# Fitting a minibinder to a TlpA family disulfide reductase

The surface covered by the binder in this study was a mostly helical face of a TlpA family protein disulfide reductase from Solimonas, together with adjoining loops. The minibinder was 71 residues long.

Target sequence: MKKSVVVAALWAAFIVSGAHASESAVPQIGDMPIALNDFGNDQHGEPIDLNALHGQVVVLTFWASWCGPCLNEMDTLGRLAQVPAAQGKLAIVAMNYHESWDLFRRIKIVFKTLPLTLGWASTGLTGKYGVKSIPNMFIIGKDGRIAEHHVGYSEKSLDHFIDEINELLNAPPSAGQSATGS

Starting binder sequence: VIRLRPRRPDDDDDDDGFTFDSFFERALEVLDAADPDGDSEFDDDDYDLSDVDELIRAYQAEMNRRYSIEA

The two are predicted to dock like this:
């Protein structure tokens, strides 16, 4: 009597796949950022609010303390954001990827001297952004739309995303799509 | 016109034993010694974290020697 139940499992997998495709789509280049209420608070206890950063170039990146390439990126991004020409124009939102809260709240002080917004990423947030590996970087233009997305790290990737940030910093806020005319 | 550029994009002086992984391991050791209960707040300036601050300054000085940003 217990041996007839195996066939029902195939139906559930099919139904779930069909039901979520349109609502669970991860953000693509050209899209607005999503899950705006899932970012939590920064290292100062203030809400992380991507809408409040509209008009700036925003780098949303996911990192962990065991990820050497992530740490190199965060140092580079922090140094980019420190120069006077970038102040008020480049914002870095660095979300800790799936480390314990206790580790995150202690270790984030290491970034004390860098102008980073430091948050703790819930599994809900990382799921909605499709983050499955780190480093994972979304570059958001002044129009509030995702302009670039990078997964992984290399020395050539570092130069590439700096060039992208420079290009976006020089674009007009309201006409982002025409500012890249080549 | 804003152009943020690394000062030494081809600074390829070989491995001197420094890695970000080793920096974080040292930082955790220093934090455990200075704040063993993990009670420090990010903005808490009355807690003695001078060893962490010294480590951060040494790291930043090394990175500034290798690598800076021009605008």

All structures and effects on binding were computed, not measured. In each round, a script made one or more substitutions in the running best, and these were carried forward only if predicted binding improved.

## The first helix

Round 1 made Leu28Met in the binder's first helix. The starting design could not be placed reliably on the target, so Leu28 had no assignable partners. The variant's predicted grip was far tighter than before, and it became the running best. Met28 rested against target Ile107. Methionine is unbranched and more flexible than leucine, which may have helped it fit this hydrophobic spot.

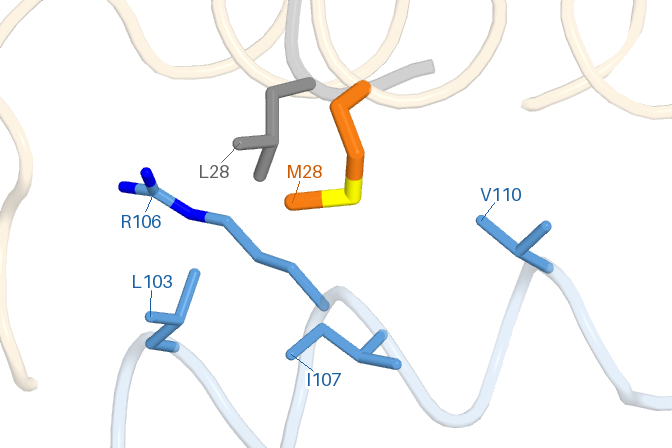
Leu28Met is shown with target Leu103, Arg106, Ile107 and Val110, with the old side chain in gray, the new one in orange and target residues in blue. Throughout, dashed lines are the polar contacts of just the one model drawn; the text follows the consensus of the predictions, so the two can differ.

Round 2 made Phe24Tyr one turn away, where the phenylalanine lay against target Ser65, Leu71, Ile107 and Val110. In terms of modelled binding, the variant was severely impaired. Tyr24 kept the hydrophobic partners but lost Ser65, and among other shifts, binder Ala27 left target Val110. The added hydroxyl was probably hard to accommodate in this largely nonpolar patch.

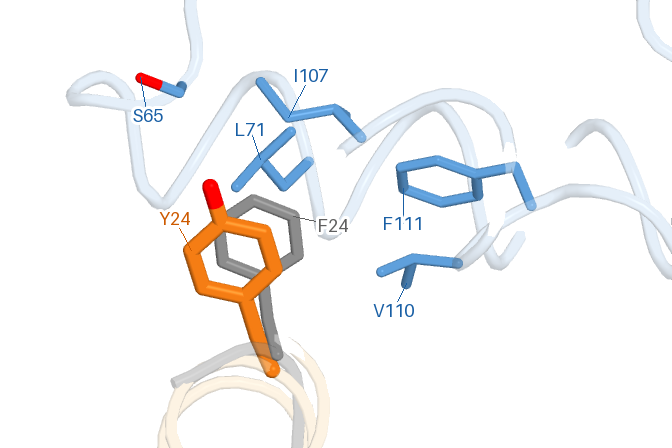
Phe24Tyr is shown with target Ser65, Leu71, Ile107, Val110 and Phe111.

## The N-terminal segment, loops and neighboring helices

Round 3 combined Pro6Val, in the first strand, with Leu49Val, in a loop. Pro6 had no stable partner, and Leu49 only grazed target Lys112. The predicted effect on binding, judged against the running best, was a reduction. Val6 brushed target Thr76, Leu80 and Ile162, Val49 met target Ile109, and the backbone hydrogen bond of binder Ile2 moved from target Asn166 to Asn170. These contacts did not explain the loss.

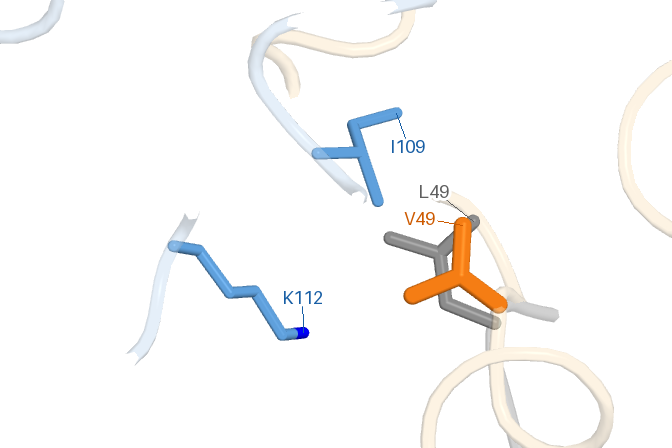
Leu49Val is shown with target Ile109 and Lys112.

Round 4 made Ile2His and Ser40Asn in loops, Leu31Asp in the first helix and Gln60Glu in the second. Ile2 had contacted target Leu80, Leu169 and Asn166, and Leu31 had leaned on target Arg106 and Ile109. Ser40 had skimmed target Asp102 and Arg105, while Gln60 hydrogen-bonded to target Arg79 and Thr113. Following these substitutions, the binder was predicted to bind far more weakly, and it no longer had a reliable placement. Replacing hydrophobic contact residues with polar or charged ones was a plausible cause, though no substitution was tested alone.

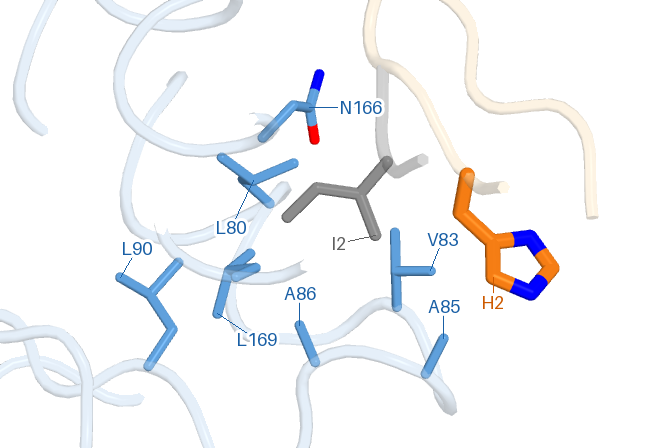
Ile2His is shown with target residues including Leu80, Val83, Asn166 and Leu169.

Round 5 paired the loop substitutions Arg3Asn and Asp35Gly. Arg3 had lightly touched target Leu80 and Ile162, and Asp35 had formed a salt bridge with target Arg106. The variant roughly kept its predicted affinity. Asn3 hydrogen-bonded to target Asn166, the salt bridge vanished, and the N-terminal segment shifted as in round 3. Either gains and losses cancelled, or neither mattered much.

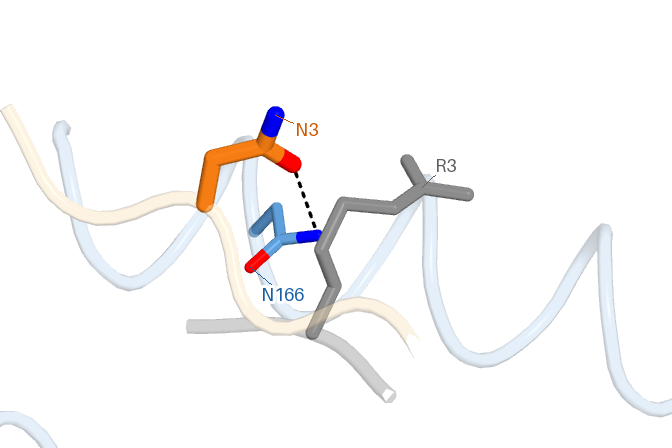
Arg3Asn is shown with target Asn166, with the old binder laid onto the new pose.

Round 6 made Phe20Leu in the first helix and Asp39Ser in a loop. Phe20 had packed against target Leu71, Asp75 and Phe111, whereas Asp39 only grazed target Asp102 and Arg105. The variant's computed grip was far looser than before, and no dependable pose emerged. Loss of the broad aromatic ring seemed the likelier cause, although the substitutions were not separated.

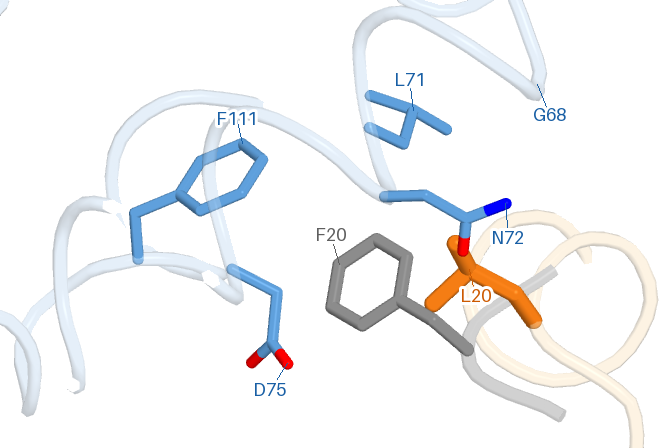
Phe20Leu is shown with target Gly68, Leu71, Asn72, Asp75 and Phe111.

Round 7 tested Asp35Gly alone, removing the loop carboxylate that paired with target Arg106. Predicted binding was essentially unchanged. Gly35 had no lasting contact, but binder Asp21 picked up target Gly68 and Asn72, and binder Phe42 met Arg106. The salt bridge appeared dispensable, as surface ion pairs often are because water competes for both partners.

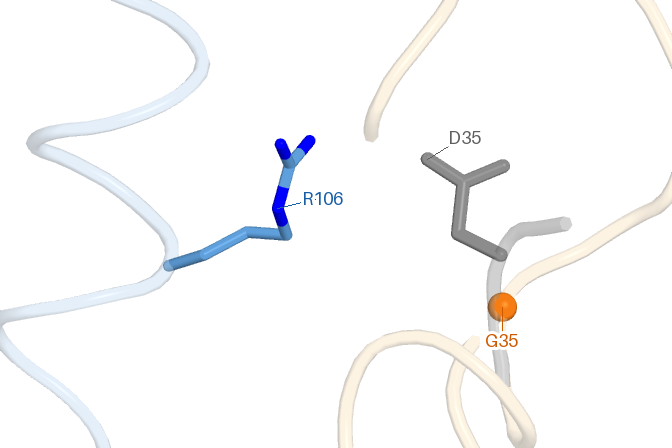
Asp35Gly is shown with target Arg106.

Round 8 made Ser40Ala, at a loop position in faint contact with target Asp102 and Arg105. The computed effect on binding, relative to the running best, was about neutral. Ala40 brushed target Arg105 and Ile109, and the backbone of binder Gly38 gained a hydrogen bond to Arg105. The serine hydroxyl apparently contributed little.

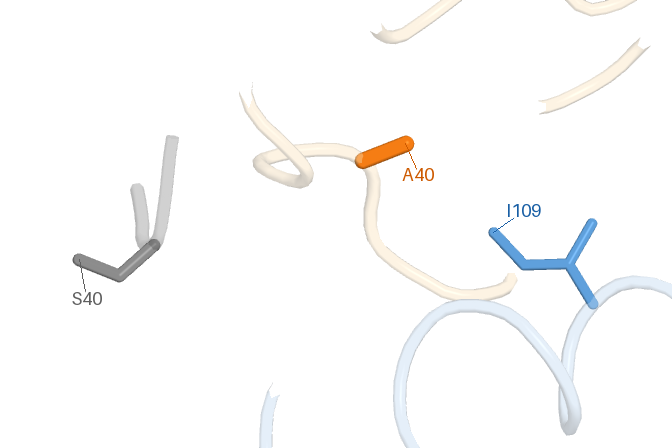
Ser40Ala is shown with target Ile109, with the old binder laid onto the new pose.

Round 9 made Ile2Val and Arg3Pro. Ile2 had rested on target Leu80 and Leu169, with a backbone hydrogen bond to Asn166, and Arg3 had skimmed target Leu80 and Ile162. Following these substitutions, the binder was expected to bind more weakly. Val2 made a backbone hydrogen bond to target Asn170 but lacked the hydrophobic packing, and Pro3 scarcely reached Asn166. The shorter side chain, proline's restricted backbone, or both may have been responsible.

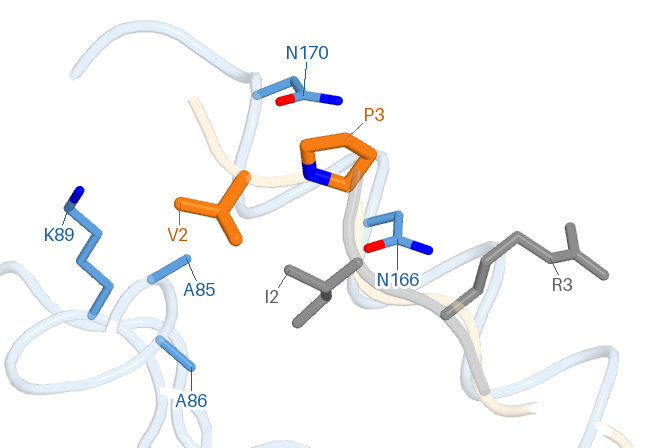
Ile2Val and Arg3Pro are shown with target Ala85, Ala86, Lys89, Asn166 and Asn170, with the old binder laid onto the new pose.

## The second helix and its surroundings

Round 10 combined Val1Gln and Leu49Val in loops with Met63Phe and Asn64Asp in the second helix. Val1 had packed against target Asn166 and Met63 against target Arg79, while Leu49 and Asn64 grazed target Lys112 and Arg79, respectively. The variant gained predicted affinity and became the running best.

Phe63 lay against Arg79, Gln1 and Val49 made only light contacts, and Asp64 had no steady partner. Binder Phe20 and Asp21 also gained contacts around target Gly68, Leu71 and Asn72. An aromatic ring can interact favorably with arginine's flat, charged end, making Phe63 a plausible contributor, but the gain belonged to the group.

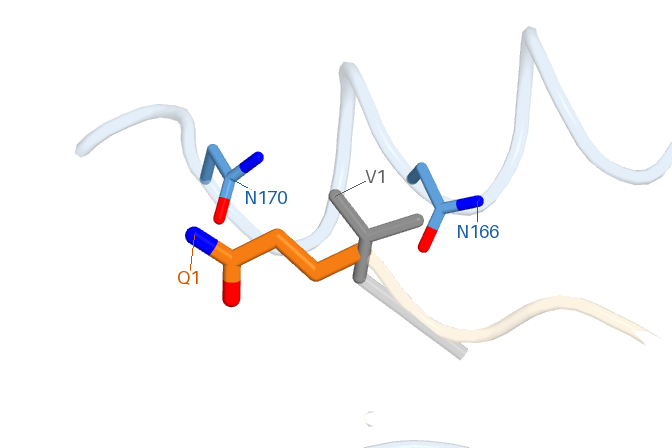
Val1Gln is shown with target Asn166 and Asn170.

Round 11 made Phe20Leu and Phe63Leu, one in each helix. Phe20 had contacted target Leu71, Asn72, Asp75 and Phe111, and Phe63 had covered target Arg79. The variant's modelled grip was far looser than before, and its position on the target became uncertain. Together with round 6, this suggested that leucine could not replace the ring at position 20, although Phe20Leu had a companion each time.

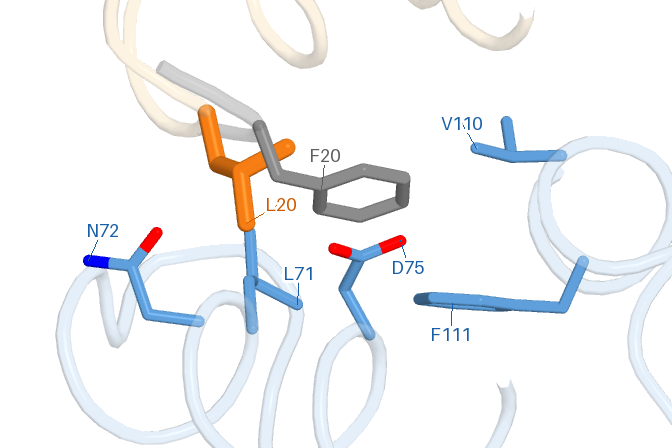
Phe20Leu is shown with target Leu71, Asn72, Asp75, Val110 and Phe111.

Round 12 made Phe42Asp and Asp44Glu in a loop, Arg57Ala in the second helix and Ile69Val in the second strand. The Phe42 backbone had hydrogen-bonded to target Arg105, Asp44 had brushed target Ile109, and Arg57 had no regular partner. Ile69 had sat on target Arg79, Leu80 and Val83. As for binding, the variant was predicted to be about unchanged. Asp42 formed a salt bridge with Arg105, Val69 retained Leu80 and Val83, and Glu44 and Ala57 made no stable contact. The new ion pair may have added little, or offset small losses.

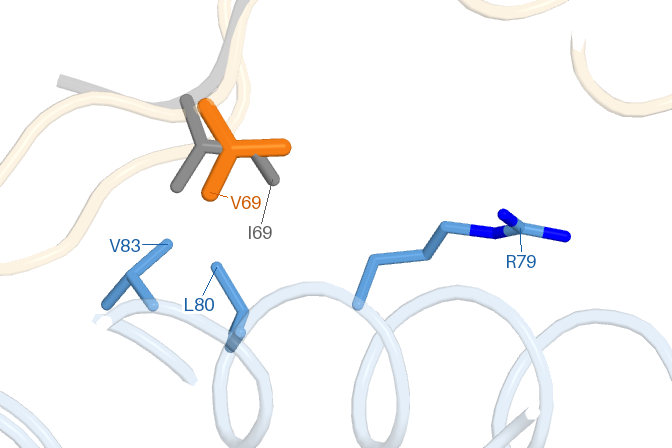
Ile69Val is shown with target Arg79, Leu80 and Val83.

Round 13 made Asp53Val and Phe63Ile in the second helix. Asp53 had formed a salt bridge with target Lys112, and Phe63 had rested on target Arg79. Against the running best, the predicted effect on binding was a large reduction. Val53 lost hold of the target, Ile63 still touched Arg79, and the N-terminal contacts rearranged. Loss of the charge pair, the ring, or both could have accounted for the result.

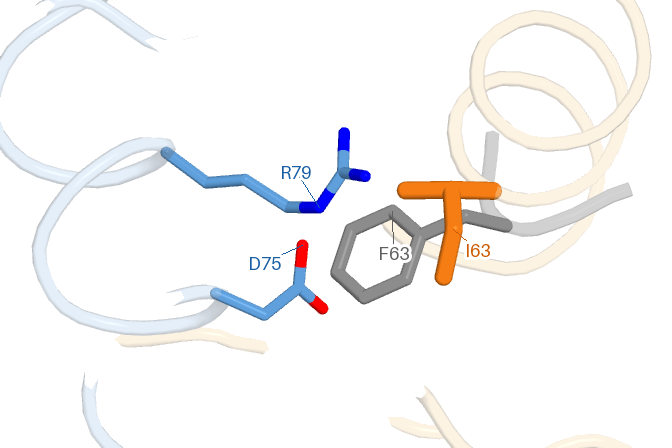
Phe63Ile is shown with target Asp75 and Arg79.

Round 14 paired Pro6Val, at a strand position without a steady partner, with Phe63Trp, at the helix position facing target Arg79. Following these substitutions, the binder was predicted to bind more strongly, and it became the running best. Trp63 stayed on Arg79, and Val6 lightly touched target Thr76 and Ile162. Binder Ile2 moved to target Lys89 and Asn170, while binder Leu4 took over target Leu80. The larger ring may have covered the arginine better, but Pro6Val could also have helped, despite its presence in the weaker variant of round 3.

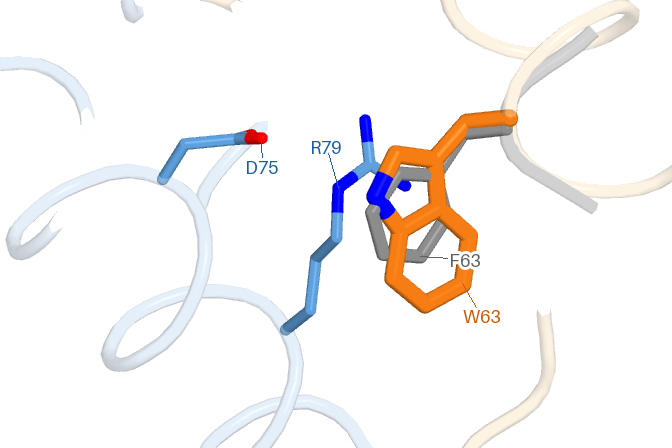
Phe63Trp is shown with target Asp75 and Arg79.

## Around target Arg79 and Leu80

Round 15 made the loop substitutions Leu4Glu and Asp35Ser. Leu4 had packed against target Leu80 and Leu169, with a backbone hydrogen bond to Asn166, and Asp35 had paired with target Arg106. The variant lost a great deal of predicted affinity. Neither new residue held a stable contact, and binder Ile2 returned to target Leu80 and Val83. Since removing Asp35 had been tolerated earlier, the likelier cause was placing a charge where leucine had met a hydrophobic patch.

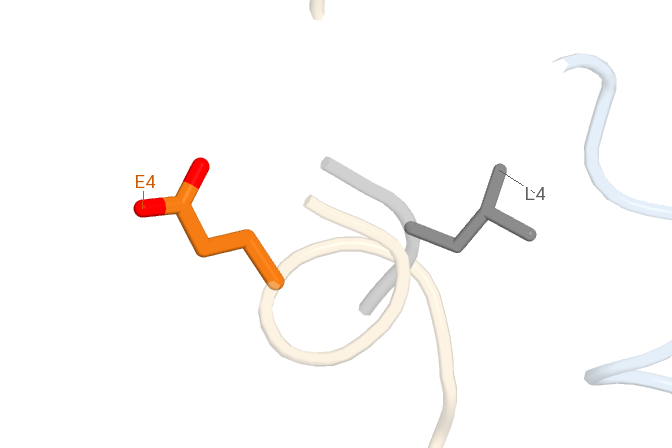
Leu4Glu is shown with the old binder laid onto the new pose and no target residue near enough to draw.

Round 16 combined Gly38Ser, in a loop that grazed target Arg106, with Ile69Val, in the strand lying on target Arg79, Leu80 and Val83. The variant's predicted grip was not appreciably tighter or looser than before. Val69 kept those partners, Ser38 had none, and binder Asp35 and Phe42 lost their contacts with target Arg106 and Ile109, respectively. As in round 12, a smaller hydrophobic side chain seemed adequate at position 69.

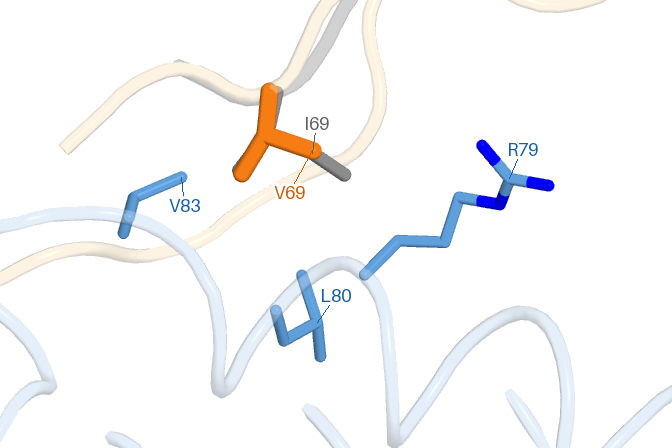
Ile69Val is shown with target Arg79, Leu80 and Val83.

Round 17 made Ile69Gln alone, again replacing the side chain on target Arg79, Leu80 and Val83. Modelled binding was impaired. Gln69 made no lasting contact, and although binder Leu4 reached target Val83, Ala85 and Ala86, the second helix lost contacts with target Asp75 and Thr113. A polar amide was probably a poor match for the leucine and valine on this surface.

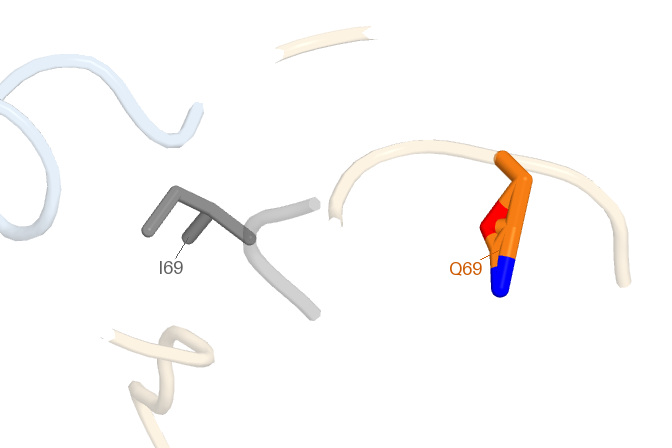
Ile69Gln is shown with the old binder laid onto the new pose and no target residue near enough to draw.

Round 18 made Asp16Pro in a loop and Gln60Asn in the second helix. Asp16 had no steady partner, while Gln60 had packed against and hydrogen-bonded to target Thr113. The predicted effect on binding, judged against the running best, was an improvement, and both substitutions were kept. Asn60 hydrogen-bonded to target Arg79 as well as Thr113, and Pro16 remained without a partner. The shorter amide may have fitted better between those residues, or proline may have stiffened the loop; the round did not distinguish these explanations.

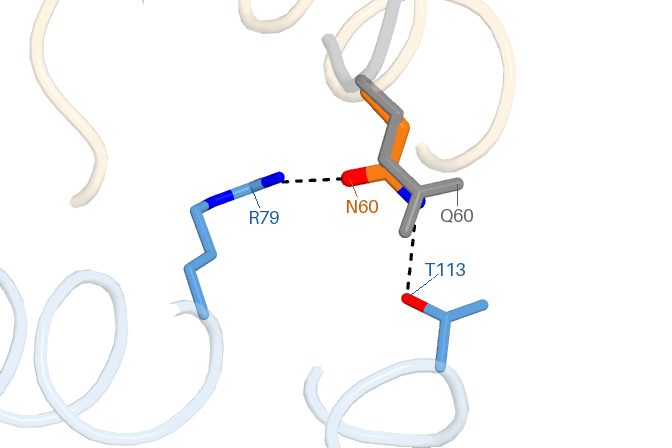
Gln60Asn is shown with target Arg79 and Thr113.

## The whole interface

The round 18 design was the best overall, with predicted binding far better than at the start. It carried Val1Gln, Pro6Val, Asp16Pro, Leu28Met, Leu49Val, Gln60Asn, Met63Trp (by way of phenylalanine) and Asn64Asp.

Final binder sequence: QIRLRVRRPDDDDDDPGFTFDSFFERAMEVLDAADPDGDSEFDDDDYDVSDVDELIRAYNAEWDRRYSIEA

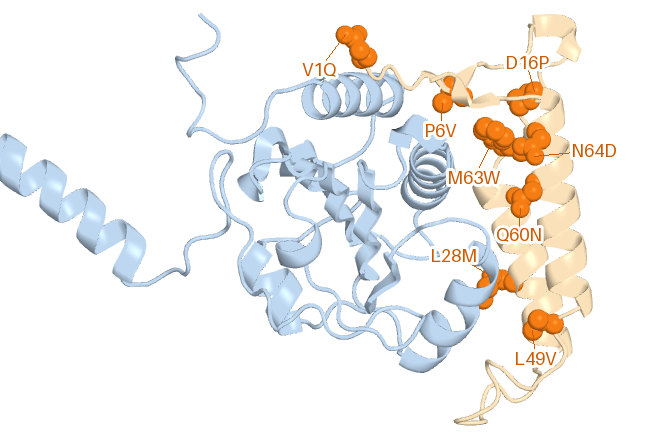
The whole final complex is shown with the target in pale blue, the binder in pale orange and side chains that differ from the start as orange spheres.

The predictions favored a hydrophobic face on the binder's first helix: Phe20 and Phe24 over target Leu71 and Phe111, Met28 on target Ile107, and Leu31 against target Arg106 and Ile109. Single substitutions supported methionine over leucine at position 28 and phenylalanine over tyrosine at 24. On the second helix, where the evidence came from combined substitutions, the predictions favored an aromatic ring at 63 against target Arg79, a short neutral amide at 60 between target Arg79 and Thr113, and a carboxylate at 53 opposite target Lys112. Aliphatic side chains at binder positions 2, 4 and 69 suited the surface formed by target Leu80, Val83 and Leu169.

Binder loop positions 35, 38, 40, 42 and 44 each tolerated a change. The variants to avoid, by these predictions, were those that added a hydroxyl at 24, replaced the rings at 20 or 63 with aliphatic groups, removed the charge at 53, or put polar or charged side chains at 2, 4, 31 or 69.